Mutating a nanobody against a tetratricopeptide repeat protein

The target is a tetratricopeptide repeat protein from Pseudomonas viridiflava.

Target sequence: AQWFSKAAEQGHAKAQRQLAILYYKGNGVGANDQQAFIWASKAGAQGDAEALTLLGTLNFRGKGTPANPQNAVKLLTQAANAGDGLAFEMLGAANLHGTGIPKDVPTALRWYT

Starting nanobody, numbered sequentially along the chain: DVQLVESGGGVVQPGGSLRLSCVASGYTSGIQLIGWYRQAPGKEREKVAHIYKEGVIVYADSAKGRFTISRDESKNTVYLQMNSLRPEDTAAYYCRANDFDRFTEYWGQGTLVTVSS

The two are predicted to dock like this:
């Protein structure tokens, strides 16, 4: 955690993403949604795909930020376009449920391919 | 906190059938997507079939019409019925589950399928 904190403060996107994940899961540090949000936002601003996926998850759940399903879908779309496979799967689920985006089964299937 | 155990692999002739099973245990109520990947020697792992918690099923093009994914919720088990097997279906088959809310994916150890004459 301390090692990731130094690299993250120096602006390294992968370290910022890893730190965000550590705070989200509570691995090696106490779980902290606000810190997860802060670090995921910083890494996501640099285009880190997995950080954008986590940021989307935080927006869906209202963790570290008020819940905003529509913003979550926007962030997951950015993550998917940046190549994160998990974001594709989560967009599929969002389309199946109509969470933050109108329900659209054909679009859900396209995300999965 | 989720464990996946595959079974049902083996050796079969072209045109044959196999049924793979994936038993999930632990915190399975959080799983939102579960299904099968495969990896042939020297190739990247690829999607085969997946089922969302809501029951919607997605197949890779290579599996459509030949493979059927199904779920028995009472047994926490996901099945892959593989029919009309071809030599190119030879691979290690892996069960994968995802808990989107926990930002965690789980993999089984794999079960080997060999299609040869």
């Amino acid at each position: 955690a301390q090692w990731f904190s130094k690299a993250a403060e120096q602006g390294h996107a992968k370290a910022q993403r890893q730190l965000a994940i550590l705070y989200y899961k509570g691995n090696g540090v106490g779980a902290n949604d606000q810190q997860a949000f802060i670090w995921a936002s910083k890494a996501g601003a640099q285009g880190d795909a997995e950080a954008l996926t986590l940021l989307g998850t935080l927006n869906f759940r209202g963790k570290g930020t008020p819940a905003n399903p529509q913003n979550a879908v926007k962030l997951l779309t950015q993550a998917a376009n940046a190549g994160d496979g998990l974001a594709f799967e989560m967009l599929g689920a969002a389309n199946l449920h109509g969470t933050g985006i109108p329900k659209d089964v054909p679009t859900a299937l396209r995300w999965y391919t | 906190d989720v464990q996946l155990v595959e079974s049902g692999g083996g050796v079969v002739q072209p045109g044959g059938s196999l049924r793979l099973s994936c038993v999930a245990s632990g915190y399975t109520s959080g799983i939102q997507l579960i299904g099968w990947y495969r990896q042939a020697p020297g190739k990247e792992r690829e999607k085969v079939a997946h089922i969302y918690k809501e029951g919607v099923i997605v197949y890779a093009d290579s599996a459509k019409g030949r493979f059927t994914i199904s779920r028995d919720e009472s047994k926490n088990t996901v099945y892959l019925q593989m029919n009309s097997l071809r030599p190119e279906d030879t691979a290690a088959y892996y069960c994968r589950a995802n808990d989107f809310d926990r930002f965690t994916e789980y993999w089984g150890q794999g079960t080997l399928v060999t299609v040869s004459s």

All structures and binding effects here are computed estimates, untested by experiment.

Problem: The binder's CDR3 residues Arg96 and Asp101 form salt bridges with target Glu89 and Arg61, respectively. What do Arg96Thr and Asp101Glu do?

Solution: The mutant ranks worse and has no reliable pose, so the start remains the working design. Threonine cannot replace arginine's charge, a plausible cost, though the longer glutamate may also contribute.

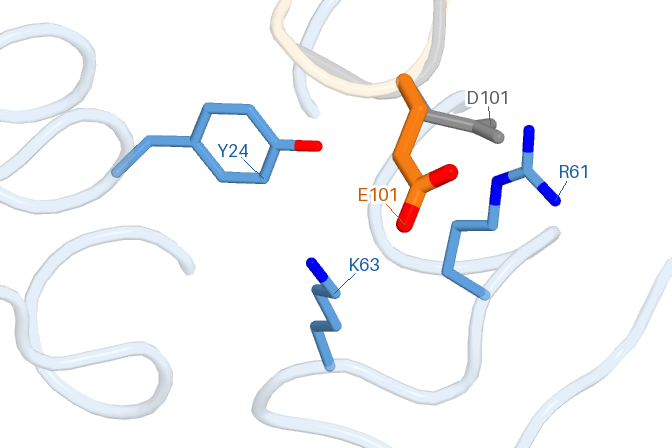
Asp101Glu near target Tyr24, Arg61 and Lys63, with the old side chain gray, the new one orange and target residues blue. Throughout, dashed lines are the polar contacts of just the one model drawn; the text goes by what most predictions agree on, which may be fewer bonds.

Problem: In CDR3, Phe100 rests on target Leu86, Glu89, Met90 and Ala93, while Phe103 lies against Ile21, Tyr24, Leu54 and their neighbors. How do Phe100Tyr and Phe103Gln fare?

Solution: They are expected to hurt greatly and are dropped. The model cannot place the binder with confidence, perhaps because both add polar groups against a largely hydrophobic surface.

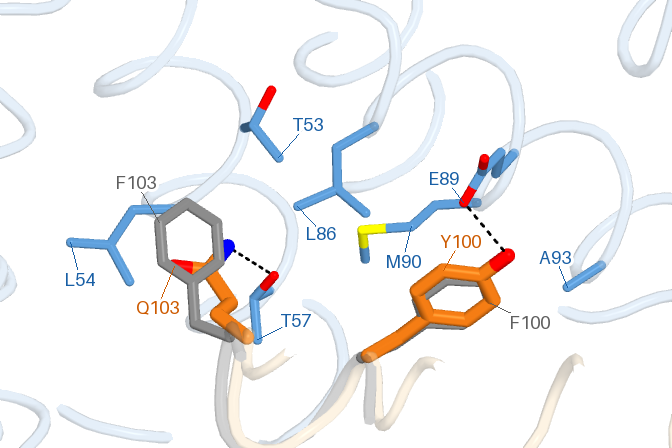
Phe103Gln and Phe100Tyr near target Leu54, Leu86 and Met90.

Problem: In CDR2, His50 packs and hydrogen bonds with target Tyr112, while Ile57 only grazes target Leu109. What follows from His50Phe and Ile57Gly?

Solution: This mutant ranks far better and becomes the working design. Phe50 still packs on Tyr112, without the hydrogen bond, Gly57 stays peripheral, and binder Phe103 gains target Met90. These modest shifts hardly explain the gain, although glycine might let the loop settle more comfortably.

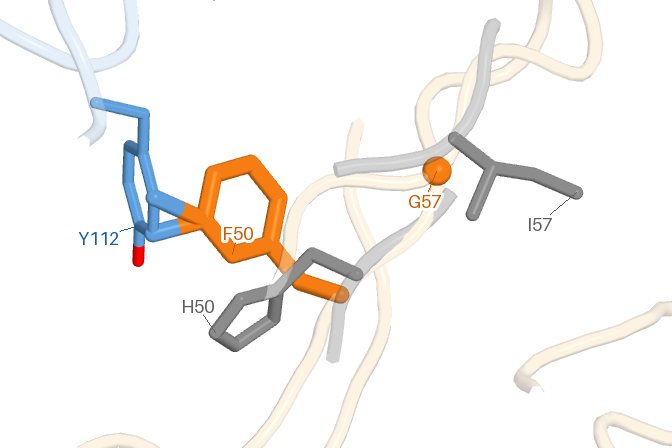
His50Phe and Ile57Gly, with target Tyr112.

Problem: CDR2's Val56 touches target Leu96, and binder Phe103 occupies its hydrophobic patch. What happens with Val56Gly and Phe103Trp?

Solution: The result is a poorer predicted binder and is set aside. Gly56 has no lasting contact. Trp103 hydrogen bonds to target Glu50 and reaches Thr57 but leaves Leu86 and Met90, while binder Tyr52 and Asp101 each lose a hydrogen bond. The lost packing may outweigh the additions.

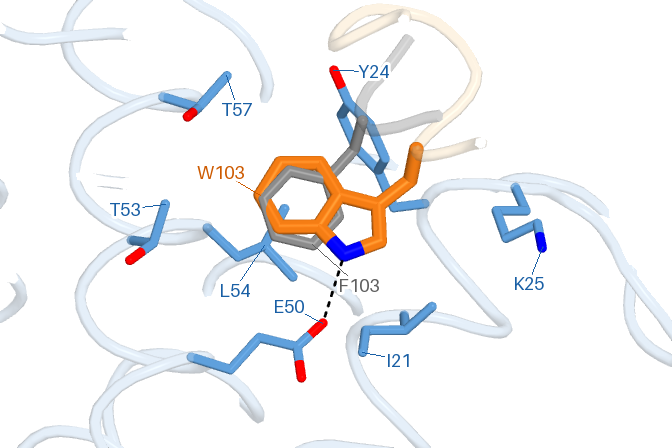
Phe103Trp among target Ile21, Tyr24, Glu50, Leu54 and Thr57.

Problem: Binder Phe50 meets target Tyr112. Nearby, CDR2's Tyr52 covers target Gly92, Ala93 and Leu96 and hydrogen bonds to the Glu89 backbone. Where do Phe50Leu and Tyr52Leu lead?

Solution: They are predicted to destabilize the complex severely, leaving its arrangement uncertain, and are rejected. Leucine stays hydrophobic but offers neither a flat ring nor a hydroxyl, both probably useful on this helix.

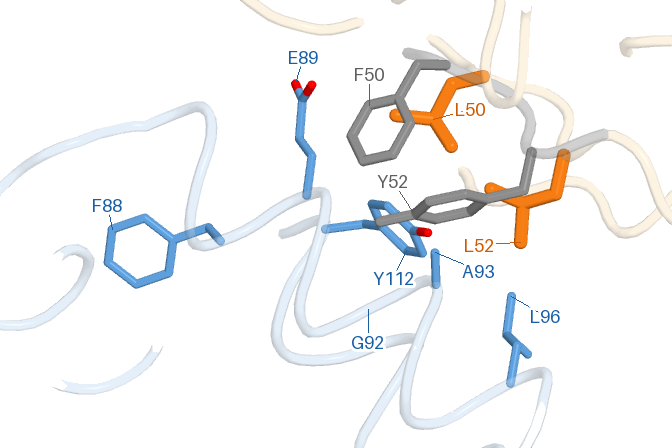
Tyr52Leu and Phe50Leu near target Glu89, Ala93, Leu96 and Tyr112.

Problem: Binder Arg96 pairs with target Glu89, and Phe103 contacts target residues including Leu54, Leu86 and Met90. What is the effect of Arg96Phe and Phe103Met?

Solution: The mutant ranks far worse, with no dependable pose, and is discarded. Losing the charge pair could be responsible, as could replacing a rigid ring with a flexible chain.

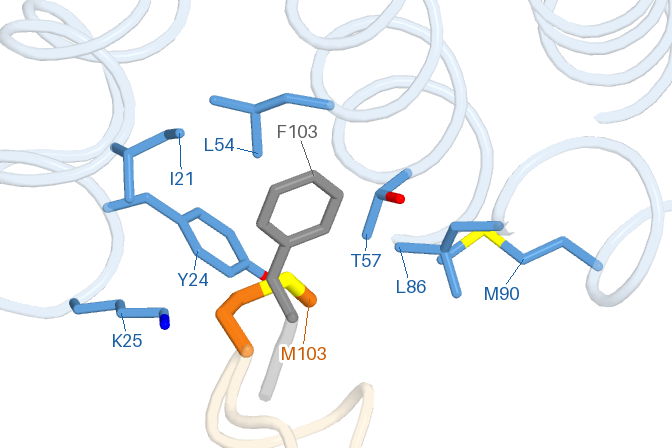
Phe103Met, laid onto the earlier design's pose, near target Tyr24, Leu54 and Leu86.

Problem: Besides its salt bridge with target Arg61, binder Asp101 makes a backbone hydrogen bond to target Tyr24. CDR3's Thr104 brushes target Lys25. What do Asp101Asn and Thr104Ser bring?

Solution: They are expected to help, and both enter the working design. Asn101 gives up the salt bridge but makes backbone hydrogen bonds to both Tyr24 and Arg61, while Ser104 hydrogen bonds to Lys25. Well-placed neutral groups apparently can compensate for this charge pair.

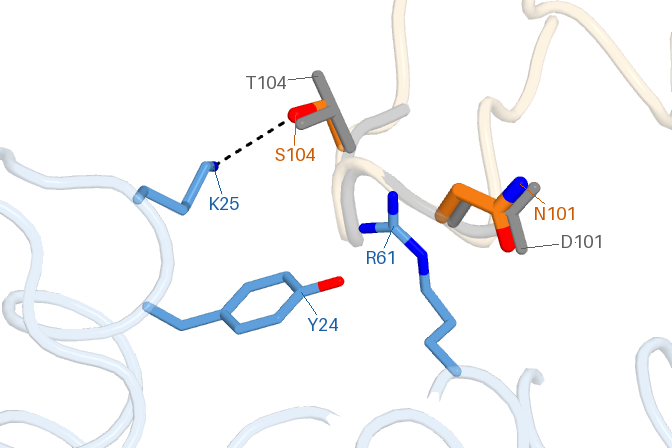
Asp101Asn and Thr104Ser beside target Tyr24, Lys25 and Arg61.

Problem: CDR3's Asn98 skims target Leu86 and Glu89, while binder Phe100 presses on both and on Met90. How do Asn98Tyr and Phe100Ile compare?

Solution: This is a much poorer predicted binder and is not kept. Tyr98 packs on Leu86, while Ile100 leaves Leu86 and Glu89 for target Thr57 and Arg61. It takes over the backbone hydrogen bonds of binder Asn101, suggesting that the loop has slipped into a less favorable position.

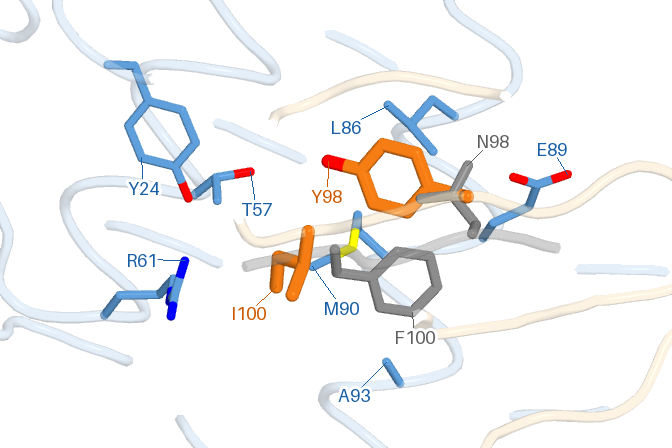
Phe100Ile and Asn98Tyr near target Tyr24, Arg61, Leu86 and Met90.

Problem: Binder Tyr52 engages the backbone of target Glu89, and Arg96 engages its side chain. What comes of Tyr52Ser and Arg96Lys?

Solution: The pair ranks far worse and is abandoned, with no trustworthy pose. The hydroxyl and positive charge survive, but on shorter side chains that may not reach their partners.

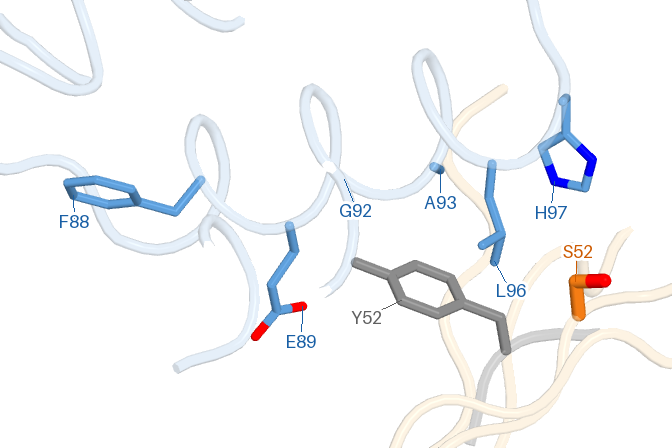
Tyr52Ser near target Glu89, Gly92, Ala93 and Leu96.

Problem: Binder Phe100 sits on target Leu86, Glu89 and Met90, and Asn101 lies against target Arg61. What about Phe100Tyr with Asn101Tyr?

Solution: A large destabilization is predicted, so neither stays. The pose is unresolved, but the added bulk could crowd a loop whose backbone lies close to the target.

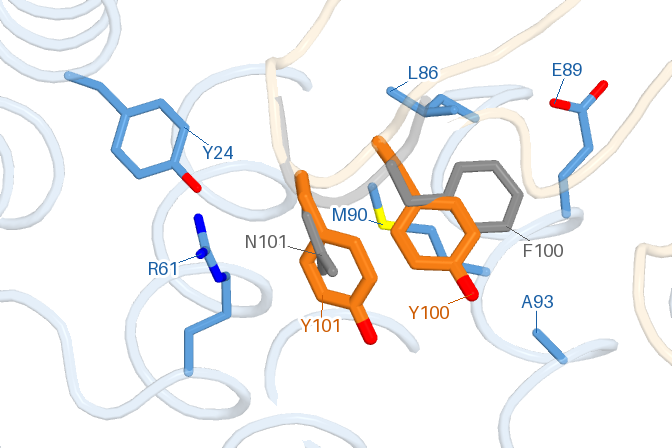
Phe100Tyr and Asn101Tyr, laid onto the earlier design's pose, near target Arg61, Leu86 and Met90.

Problem: CDR1's Leu33 packs against target Glu89, and CDR3's Arg102 lightly touches target Tyr24 and Lys25. How do Leu33Glu and Arg102Thr perform?

Solution: They are expected to hurt badly and are left behind. Thr102 remains marginal, while Glu33 puts a negative charge beside Glu89. Repulsion is the likely problem, despite a new salt bridge from the binder's framework Lys47 to Glu89.

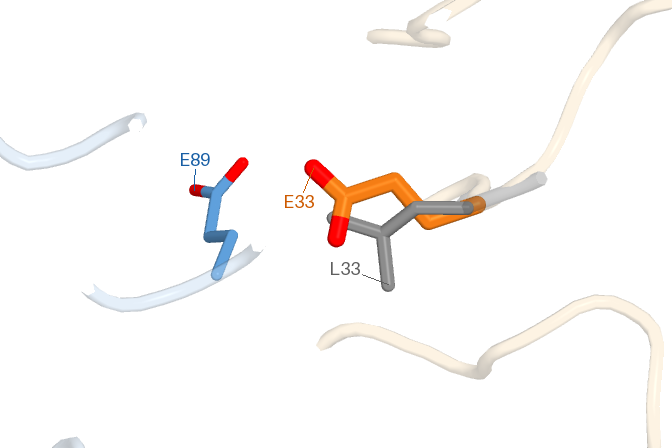
Leu33Glu beside target Glu89.

Problem: CDR2's Glu54 hydrogen bonds to target His97, as binder Ser104 does to target Lys25. What do Glu54Gln and Ser104Pro change?

Solution: The mutant ranks far worse and lacks a convincing pose, so the working design stands. Proline removes a hydroxyl and constrains the backbone, while glutamine may be a weaker partner for histidine. Either could matter.

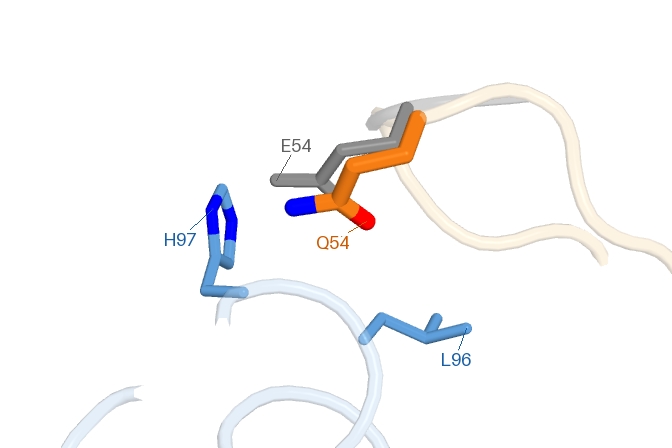
Glu54Gln near target Leu96 and His97.

Problem: Binder Phe50 packs on target Tyr112, and Asn98 has only glancing contact with target Leu86 and Glu89. What results from Phe50His and Asn98Gln?

Solution: This is a better predicted binder and becomes the working design. His50 keeps the Tyr112 contact, the longer Gln98 packs on Leu86, and binder Lys47 forms a salt bridge with Glu89. Either new contact may help. Histidine's return also suggests, without proving it, that Gly57 mattered in the earlier gain.

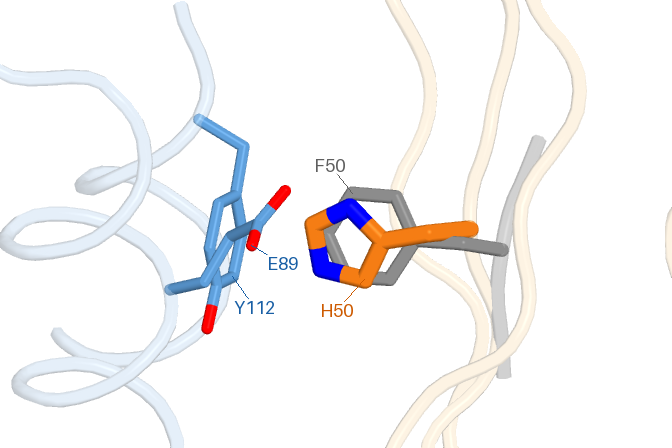
Phe50His with target Glu89 and Tyr112.

Problem: Binder Arg96 and Phe100 both contact target Glu89, by charge and by packing respectively. How does the complex respond to Arg96Glu and Phe100Tyr?

Solution: It is predicted to be strongly destabilized, with no clear pose, and both mutations are dropped. Glu96 would turn attraction into repulsion. Tyr100 has appeared only in poorer mutants, though never alone.

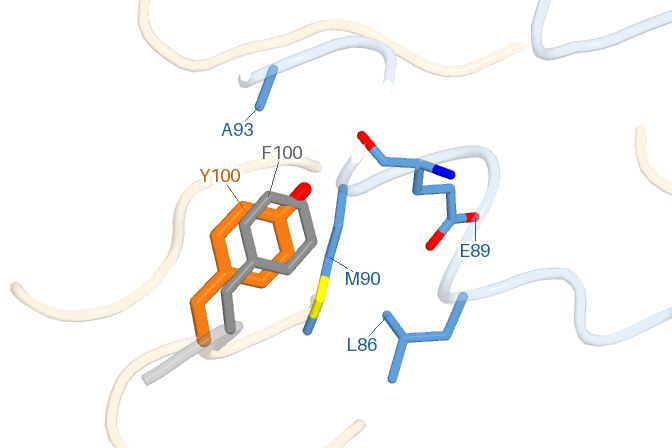
Phe100Tyr, laid onto the earlier design's pose, near target Leu86, Glu89 and Met90.

Problem: The binder's Tyr52 ring covers target Gly92, Ala93 and Leu96, and its Phe100 ring covers Leu86 and Met90. What happens with Tyr52Gln and Phe100Leu?

Solution: The mutant ranks far worse and is rejected. Its placement is uncertain, but glutamine and leucine probably cannot reproduce the broad contact of the rings.

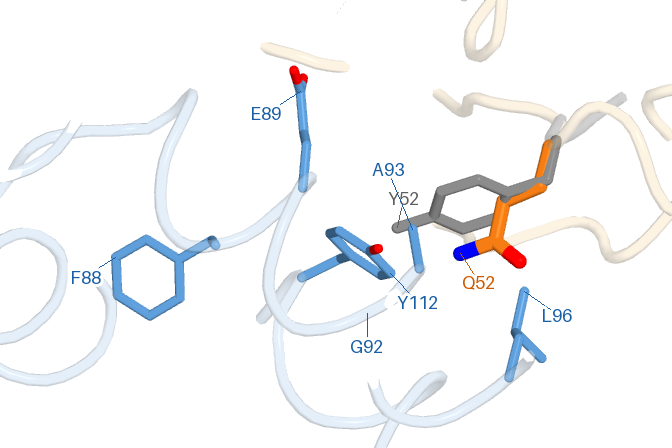
Tyr52Gln, laid onto the earlier design's pose, near target Glu89, Gly92, Ala93 and Leu96.

Problem: CDR2's Val58 contacts target Leu109 and Tyr112, and binder Tyr52 hydrogen bonds to the target's Glu89 backbone. What do Tyr52Met and Val58Tyr do?

Solution: They give a much poorer predicted binder without a settled pose, and neither is kept. Methionine cannot donate that hydrogen bond, and tyrosine may be too large for valine's place.

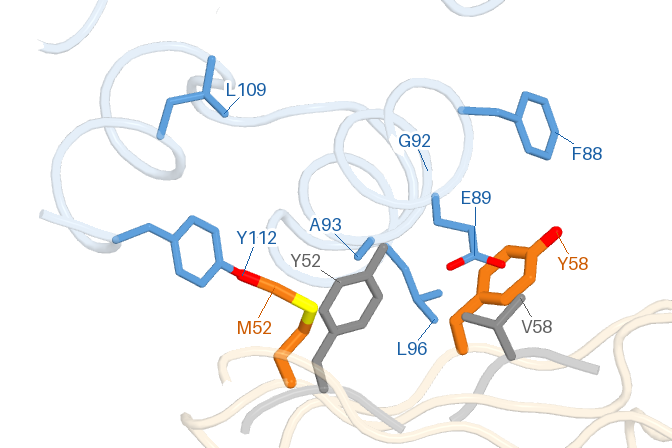
Tyr52Met and Val58Tyr near target Leu96, Leu109 and Tyr112.

Problem: Binder His50 and Val58 both lean on target Tyr112. How do His50Leu and Val58Tyr fare together?

Solution: They rank far worse and are discarded. Neither new residue holds a steady contact, and binder Lys47, Glu54 and Val56 lose their links to target Glu89, His97 and Leu96. The CDR2 side seems to lift away, which small gains in CDR3 do not offset.

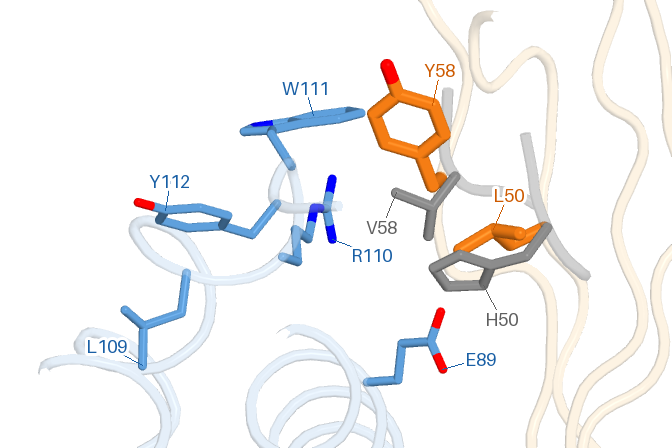
Val58Tyr and His50Leu near target Glu89, Leu109 and Tyr112.

Problem: Binder Tyr52 lies over target Gly92, Ala93 and Leu96, with Glu54 bonded to neighboring His97. What follows from Tyr52Gly and Glu54Trp?

Solution: They are expected to hurt greatly, yield no credible pose and are dropped. Glycine removes the ring entirely, and tryptophan probably cannot replace glutamate's polar contact.

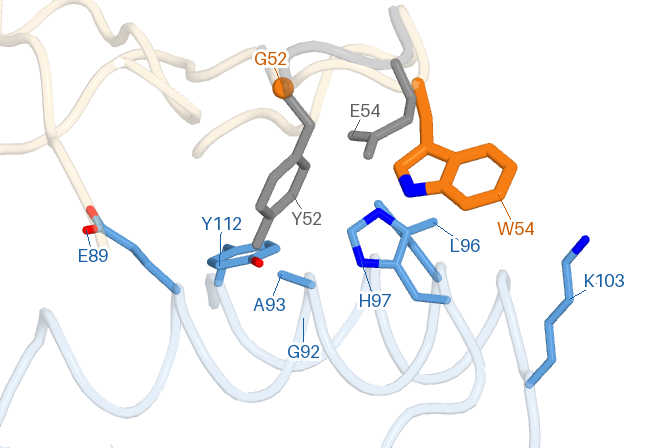
Glu54Trp and Tyr52Gly, laid onto the earlier design's pose, near target Ala93, Leu96 and His97.

The best design overall carries Ile57Gly, Asn98Gln, Asp101Asn and Thr104Ser. It ranks far better than the start and has a confidently predicted interface.

Final sequence: DVQLVESGGGVVQPGGSLRLSCVASGYTSGIQLIGWYRQAPGKEREKVAHIYKEGVGVYADSAKGRFTISRDESKNTVYLQMNSLRPEDTAAYYCRAQDFNRFSEYWGQGTLVTVSS

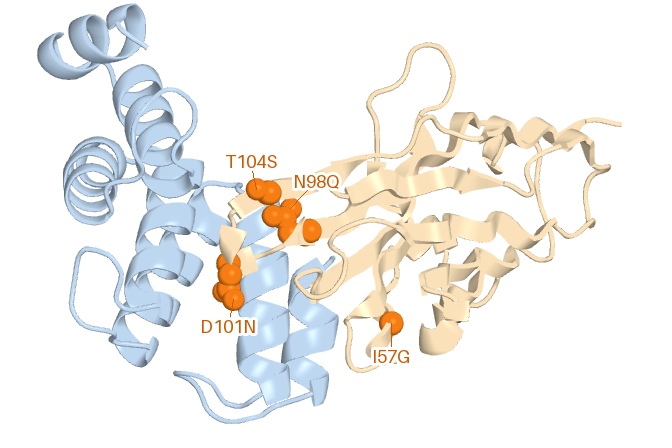
The final complex, with the target pale blue, the binder pale orange and side chains that differ from the start as orange spheres.

The predictions favor aromatic rings on the target's helical surface: binder Phe103 on the patch around Ile21, Tyr24, Leu54 and Leu86, Phe100 on Leu86 and Met90, and Tyr52 over Gly92, Ala93 and Leu96. Binder position 50 accommodates histidine or phenylalanine against target Tyr112, and compact valines at 56 and 58 meet target Leu96 and Leu109.

Around these, the predictions favor binder Arg96 and Lys47 pairing with target Glu89, and Glu54 with target His97. Neutral polar side chains suit binder positions 98, 101 and 104, beside target Leu86, Arg61 and Lys25, and the best design retains glycine at 57.

They disfavor negative charge near target Glu89, replacing the rings at binder positions 52, 100 and 103, and extra bulk at 58. Because every mutant changes two residues, these preferences for individual positions remain inferences.